Researcher: The target is a DUF7683 domain-containing protein from Nocardia: MRLVVTVFDNASAGLVEEVDVTAVGHESAAELLGVPFENLVYVQPLNSEQVSEISRRTGIALTVDTDKRSYFLEGQAEFPGETWPPVDADE

The starting binder is a nanobody, numbered sequentially along its chain: QVQLQESGGGLVQAGGSLRLSCAASGSTIKRYLMGWYRQAPGKQRELVAVIGYFGANYADSVKGRFTISRDNAKNTVYLQMDSLRPEDTAVYYCNARERAGSRTSYWGQGTQVTVSS

A model of the two together, with the target as the first chain:
């Protein structure tokens, strides 16, 4: 599973940036978000502290400006054709 | 492809409470990142709260006062606003954003919240 930070502009809700942060590690990301590992397949909102910590752990520069931007962590399947997520997100 | 309709806005005294609703149709909200944004006159629209499948985040200015929630059976998202202040006065908008691989988001028409001092 790839991990991606997506960045949206608050005024337009338009996508500003996508950053591959898979190097943060799946267990590390789950711990940082306080969610079960299996829930990383769903879009998770990030606060400023979580964005900064991802930036620190990966060495990837991520500008934090939560007044103007919204940040999310998204899991993506590595392999086409996989049943993903493994369980219906509705339950 | 999702249509959003906000309701629940109005005039309220400082210290009071309101509950906003965002009813969705055309698609189920459970796969969307749902959010509330607000825009005061002359200001840029700002994020208030966002709720994913799991977990929610809030702007610092509303933490501890506002609660976002969802009812997937009613296809509706709520914003419970407590301890309201005059600076919370704004038009509040619901937003639905599709998951990874999509750049599309959908907006409601907005509902006015006015907090008198």
């Amino acid at each position: 599973m790839r991990l991606v930070v997506t960045v949206f502009d608050n005024a337009s809700a338009g996508l500003v940036e996508e950053v591959d942060v898979t190097a943060v590690g799946h267990e590390s990301a789950a711990e940082l978000l306080g969610v079960p590992f299996e829930n990383l397949v769903y879009v998770q909102p990030l606060n400023s502290e979580q964005v900064s910590e991802i930036s620190r752990r990966t060495g990837i520069a991520l500008t934090v400006d939560t007044d103007k931007r919204s940040y999310f962590l998204e899991g993506q399947a590595e392999f086409p054709g996989e049943t993903w997520p493994p369980v219906d997100a509705d339950e | 492809q999702v249509q959003l309709q906000e309701s629940g806005g109005g005039l309220v005294q400082a210290g009071g409470s309101l509950r906003l609703s965002c009813a969705a149709s055309g698609s189920t909200i459970k796969r969307y990142l749902m959010g509330w944004y607000r825009q005061a006159p002359g200001k840029q629209r700002e994020l208030v709260a966002v709720i994913g499948y799991f977990g929610a985040n809030y702007a610092d200015s509303v933490k501890g006062r506002f609660t976002i929630s969802r009812d997937n059976a009613k296809n509706t998202v709520y914003l419970q606003m407590d301890s309201l202040r005059p600076e919370d006065t704004a038009v509040y908008y619901c937003n639905a954003r599709e998951r990874a691989g999509s750049r599309t988001s959908y907006w409601g028409q907005g509902t006015q919240v006015t907090v008198s001092s």

Where does it sit?

Modeller: Structures and outcomes here are all computed, not measured. The binder's CDR2 lies along the target's V35 to N47 stretch, CDR1 meets target V43 and F72, and CDR3 reaches target F8, L15, E18 and F72. Framework residues touch target N10, A11 and A13.

Researcher: In the first round, is predicted binding preserved, improved or reduced by N57A with R97V?

Modeller: Reduced. In CDR2, N57 hydrogen-bonds to the target's L46 backbone, and in CDR3, R97 rests against target F8 and F72. With both shortened, no reliable pose emerges, and either substitution could be responsible.

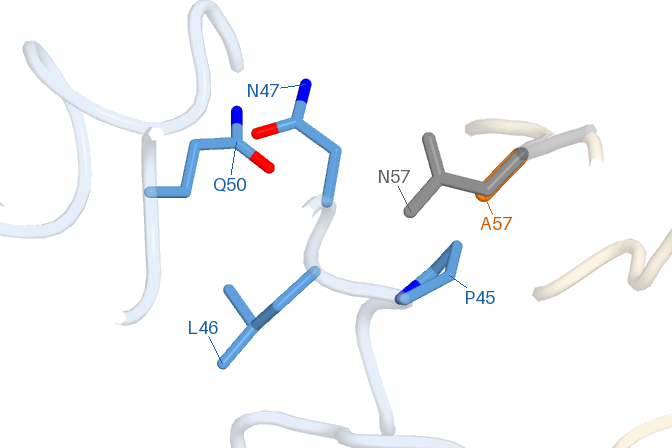
N57A near target P45, L46 and N47, with the old side chain gray, the new one orange and target residues blue. In every panel, a dashed line is a polar contact in that particular model; the text counts only contacts that most of the models share.

Researcher: What is your verdict on K30R, L33F and R97Y: help, hindrance or neither?

Modeller: A predicted hindrance. In CDR1, K30 has no stable contact, while L33 shares target F72 with R97. Two new rings there might crowd each other, but the placement is too uncertain to tell.

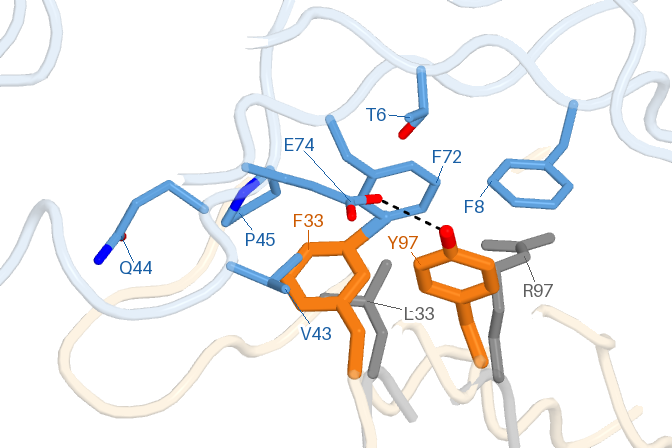
L33F and R97Y beside target F8, V43 and F72.

Researcher: Do F54Q, N95E and R97L together compromise binding?

Modeller: Yes, they are predicted to. They remove the CDR2 ring lying on target V35 and N39, put a charge where CDR3 grazes target A13, and replace the arginine again. Without a dependable pose, I cannot apportion blame.

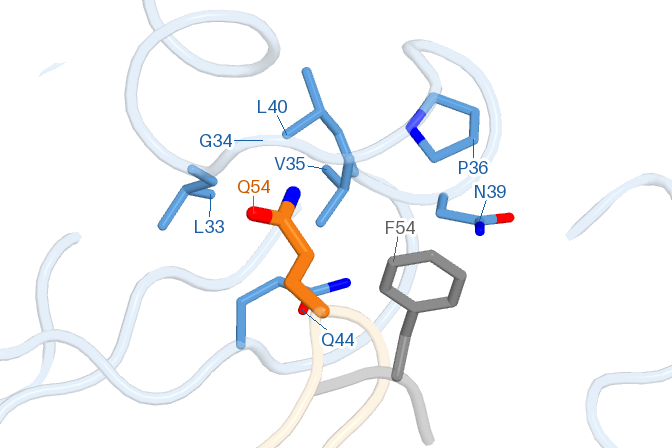
F54Q near target V35 and N39, overlaid on the earlier design's pose.

Researcher: Y53F, R99F and A100G: keep or toss?

Modeller: Keep; predicted binding improves, making this the best design so far. F53 in CDR2 stays against target Y42 and adds A89. In CDR3, F99 settles on target V43, which the arginine only brushed, while G100 gives up alanine's faint touch on target E74. Better hydrophobic packing may explain it, though no substitution is isolated.

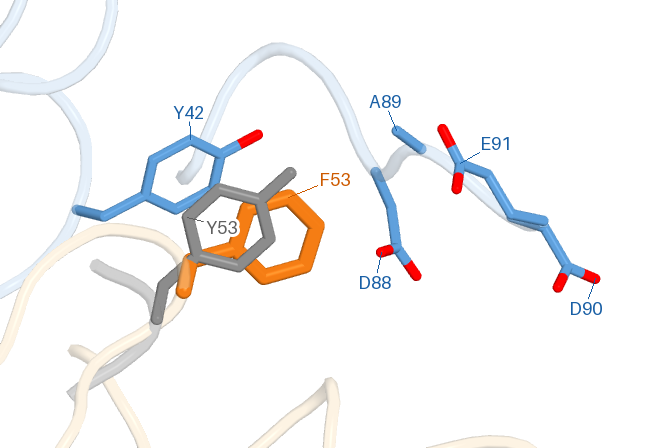
Y53F beside target Y42 and A89.

Researcher: If F54E were the only difference from that design, would binding stay the same?

Modeller: No, it is predicted to increase, so E54 carries forward. The phenylalanine lay against target N39 and Y42. Glutamate touches target V35 and N39 and hydrogen-bonds to N39, while its backbone bonds to target Q44. This partly polar patch seems to reward a hydrogen-bond partner.

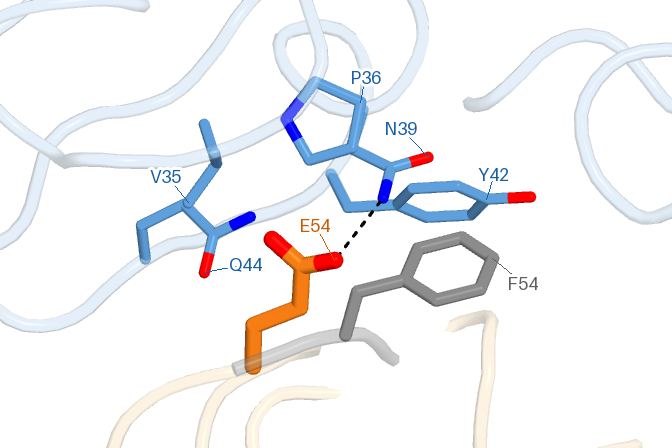
F54E among target V35, N39, Y42 and Q44.

Researcher: What would you anticipate from R97L alone?

Modeller: A large predicted decline. Arginine lies against target F8, and leucine yields no trustworthy pose. Arginine's flat, charged tip can pair favorably with aromatic rings, which may be what leucine lacks.

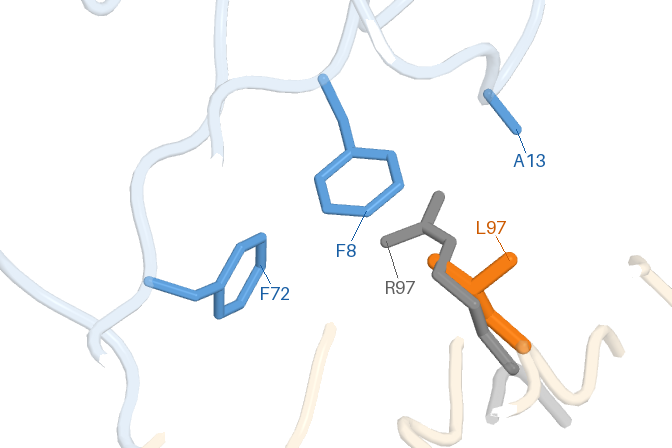
R97L near target F8, A13 and F72.

Researcher: Do L33F, G52S and G55T preserve, improve or reduce binding?

Modeller: They reduce it in the prediction. F33 adds target P45, and where two CDR2 glycines made only glancing contact, S52 bonds to the target's V43 backbone and T55 to target Q44. However, binder F53 loses its backbone bond with V43, and framework Y37 and L47 leave target A13 and N10. Those losses may outweigh the gains.

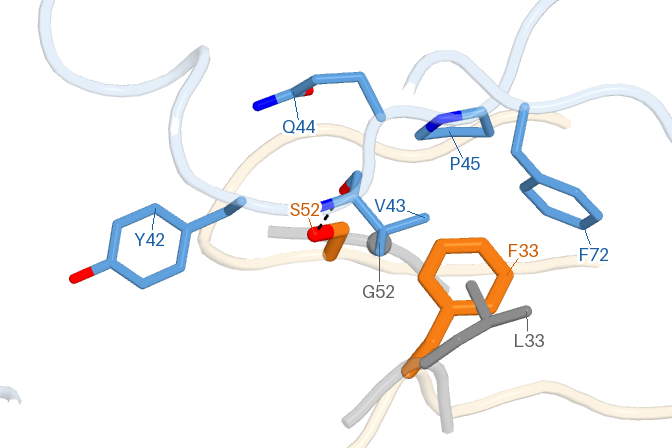
L33F and G52S near target V43, P45 and F72.

Researcher: Are G52L, E54D and F99L a help, a hindrance or neither?

Modeller: A hindrance to modelled binding, and the pose shifts. L52 presses on target V43, but the shorter D54 holds none of glutamate's contacts. F99 by now spans target Y42, V43, E74, W84 and P85, whereas leucine just skims P85. Lost reach at either position could matter.

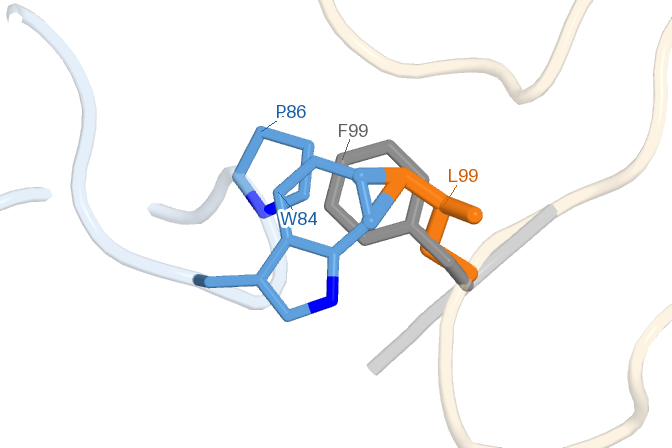
F99L near target W84 and P86, with the old binder overlaid on the new pose.

Researcher: Does F99L with G100L compromise binding?

Modeller: Yes, severely, in a prediction with no convincing pose. The broad ring goes, along with a glycine whose backbone now bonds to target E74. The loop may need the ring, glycine's flexibility or both.

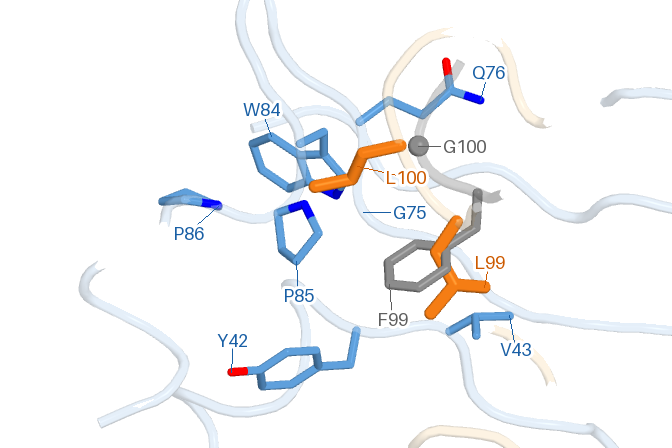
F99L and G100L near target Y42, V43, W84 and P85, overlaid on the earlier design's pose.

Researcher: K30R by itself: keep or toss?

Modeller: Toss; predicted binding worsens sharply. In the best design so far, K30 touches target D90. Arginine retains the charge, yet the complex has no reliable arrangement. The contacts do not explain so large an effect.

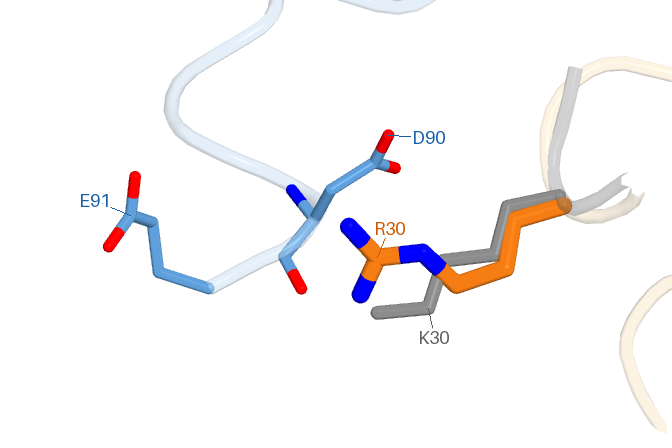
K30R near target D90 and E91, overlaid on the earlier design's pose.

Researcher: With G55L and A56S as the only differences, would binding stay the same?

Modeller: No, it is predicted to rise greatly, and both carry forward. Glycine hardly reached target Q44 and P45. Leucine nestles against those two plus the target's L33 and V35, and its backbone bonds to Q44. Binder E54 also gains a bond to Q44. S56, like alanine, only grazes target P45, so leucine filling a largely hydrophobic patch is the likelier cause, though it is not tested alone.

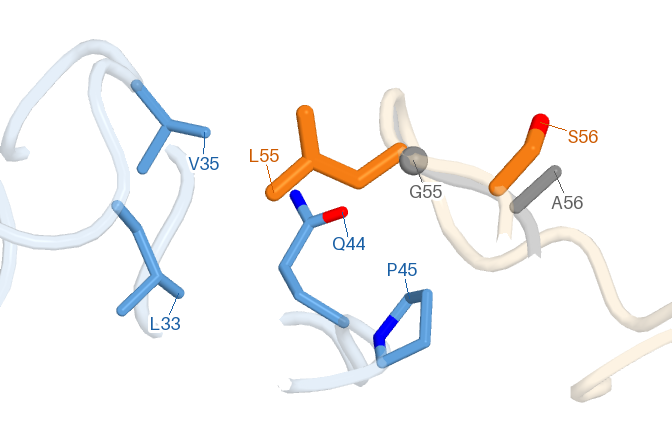
G55L and A56S beside target L33, V35, Q44 and P45.

Researcher: What do you anticipate from L33M, G52I and F53Y?

Modeller: A steep decline in predicted binding. M33 keeps target F72 but loses V43, which I52 now leans on. Y53 keeps target Y42 but loses N39 and the backbone bond with V43, and framework contacts go too. Bulk at 52 may displace its neighbors, but the three effects are entangled.

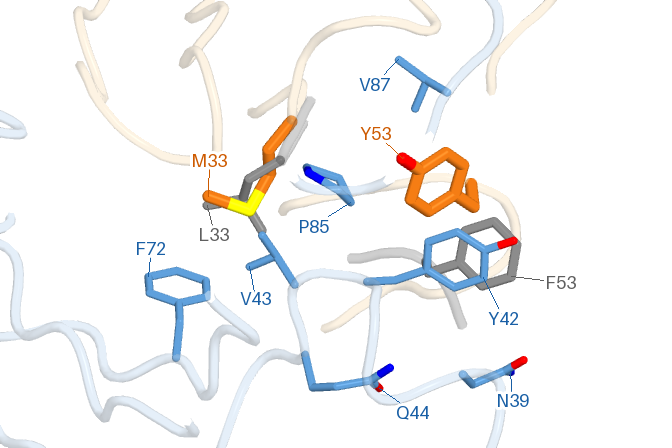
F53Y and L33M near target N39, Y42, V43 and F72.

Researcher: Is binding preserved, improved or reduced by E54L with R97L?

Modeller: Greatly reduced, as modelled. L54 still touches target V35 and N39, but the hydrogen bonds to N39 and Q44 disappear, as do the backbone bonds from binder F53 and G100. L97 stays on target F8. Both substitutions remove charged groups, and either could contribute.

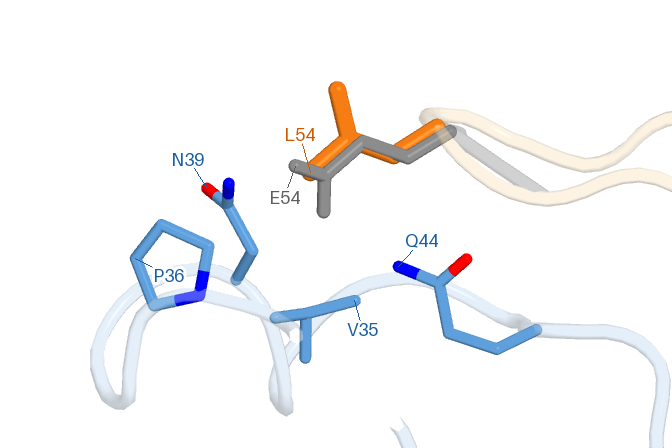
E54L near target V35, N39 and Q44.

Researcher: And your verdict on R97L alone in the best design so far?

Modeller: A major predicted hindrance, so the previous decline need not come from E54L. Leucine touches target F8, as arginine does, but binder F99 moves off target Y42 toward F8 and F72, and E54 loses its packing on target N39. Arginine may help position the loops, which mere contact with F8 does not ensure.

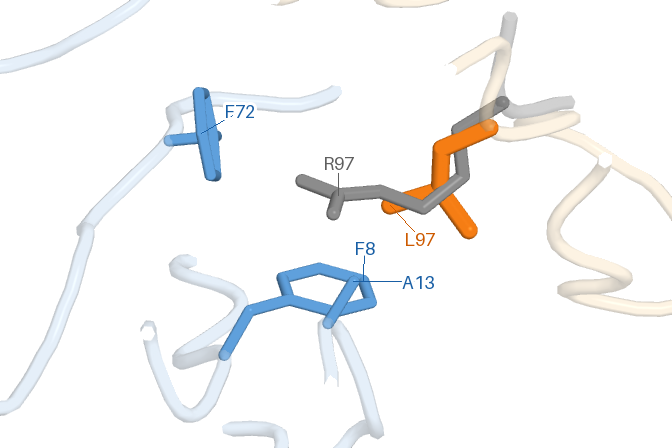
R97L beside target F8, A13 and F72.

Researcher: Does V50A with G100N compromise binding?

Modeller: Yes, the prediction is weaker. In CDR2, alanine retains target F72 but loses valine's contact with P45. N100 keeps the backbone bond to target E74 and adds W84. Lost packing or a less flexible CDR3 could be the cost.

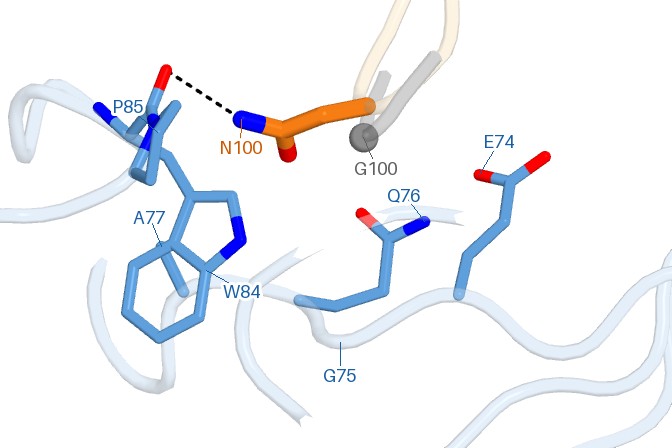
G100N near target E74 and W84.

Researcher: N57H: keep or toss?

Modeller: Either; predicted binding is about the same, and N57 stays. Histidine still rests on target P45 but drops the bond to the target's L46 backbone, suggesting that bond is dispensable when the packing remains.

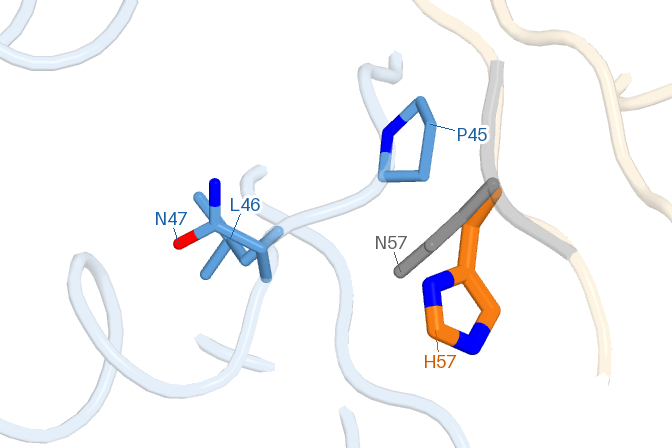
N57H beside target P45, L46 and N47.

Researcher: Would binding stay the same with F53W, L55V and R97I?

Modeller: No, it is predicted to fall a long way. W53 retains phenylalanine's contacts and adds a backbone bond to target Q44. The shorter V55 no longer reaches target L33 and V35. I97 touches target F8, but binder F99 and E54 lose packing on target Y42 and N39, as with R97L. Positions 55 and 97 are thus the stronger suspects.

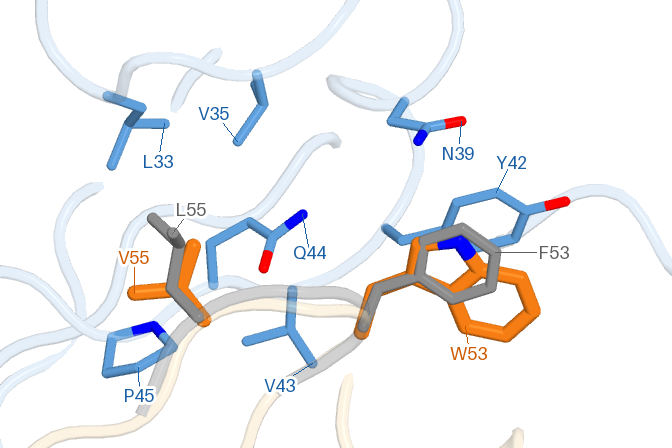
F53W and L55V near target L33, V35, Y42 and Q44.

Researcher: What would you anticipate from L33G with R103N?

Modeller: A large predicted decline, with no credible pose. Glycine removes the side chain covering target V43 and F72. In CDR3, R103 touches target F8 and forms salt bridges with E18 and E74, which a short, neutral asparagine cannot reproduce. Either loss might suffice.

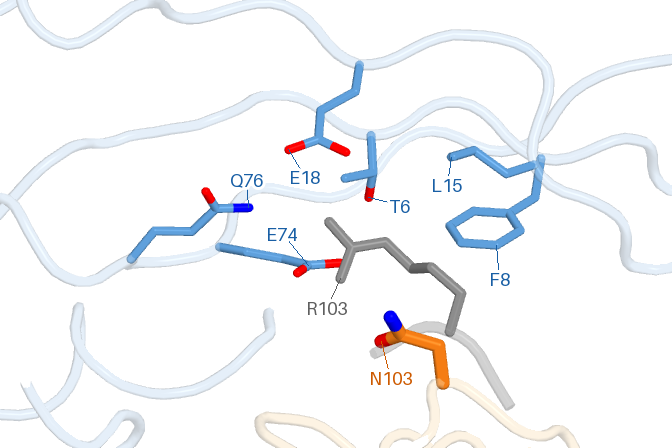
R103N near target F8, E18 and E74, overlaid on the earlier design's pose.

Researcher: Which design is best overall?

Modeller: The one carrying Y53F, F54E, G55L, A56S, R99F and A100G. It is predicted to bind far better than the start, and its interface is modelled with confidence.

Its sequence is: QVQLQESGGGLVQAGGSLRLSCAASGSTIKRYLMGWYRQAPGKQRELVAVIGFELSNYADSVKGRFTISRDNAKNTVYLQMDSLRPEDTAVYYCNAREFGGSRTSYWGQGTQVTVSS

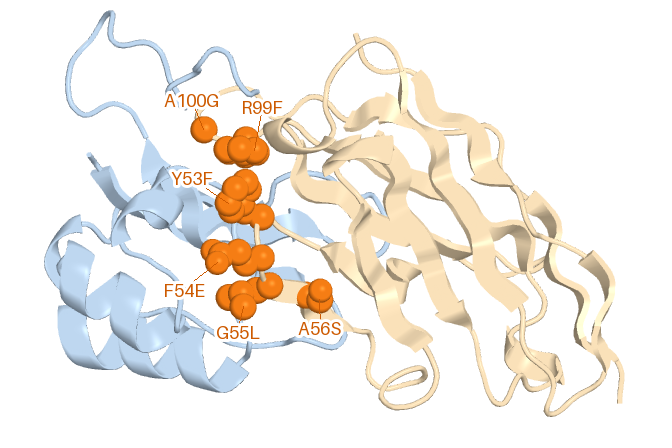
The whole final complex, with the target pale blue, the binder pale orange and side chains that differ from the start as orange spheres.

Researcher: So what does this target want from a binder?

Modeller: The predictions favor a CDR2 that combines packing with hydrogen bonds: an aromatic at 53 against target Y42, glutamate at 54 for target N39 and Q44, and leucine at 55 reaching target L33 and V35. In CDR3, they favor arginine at 97 against target F8, phenylalanine at 99 across target Y42, V43 and P85, and arginine at 103 for target E18 and E74. Binder L33 and V50 supply hydrophobic cover for target F72, and position 57 tolerates histidine.

The clearest things to avoid are R97L and K30R, each predicted to be very costly alone. Evidence from combined substitutions also argues, less firmly, against enlarging the glycines at 52 and 100 or shrinking the side chains at 33, 50, 54, 55, 99 and 103.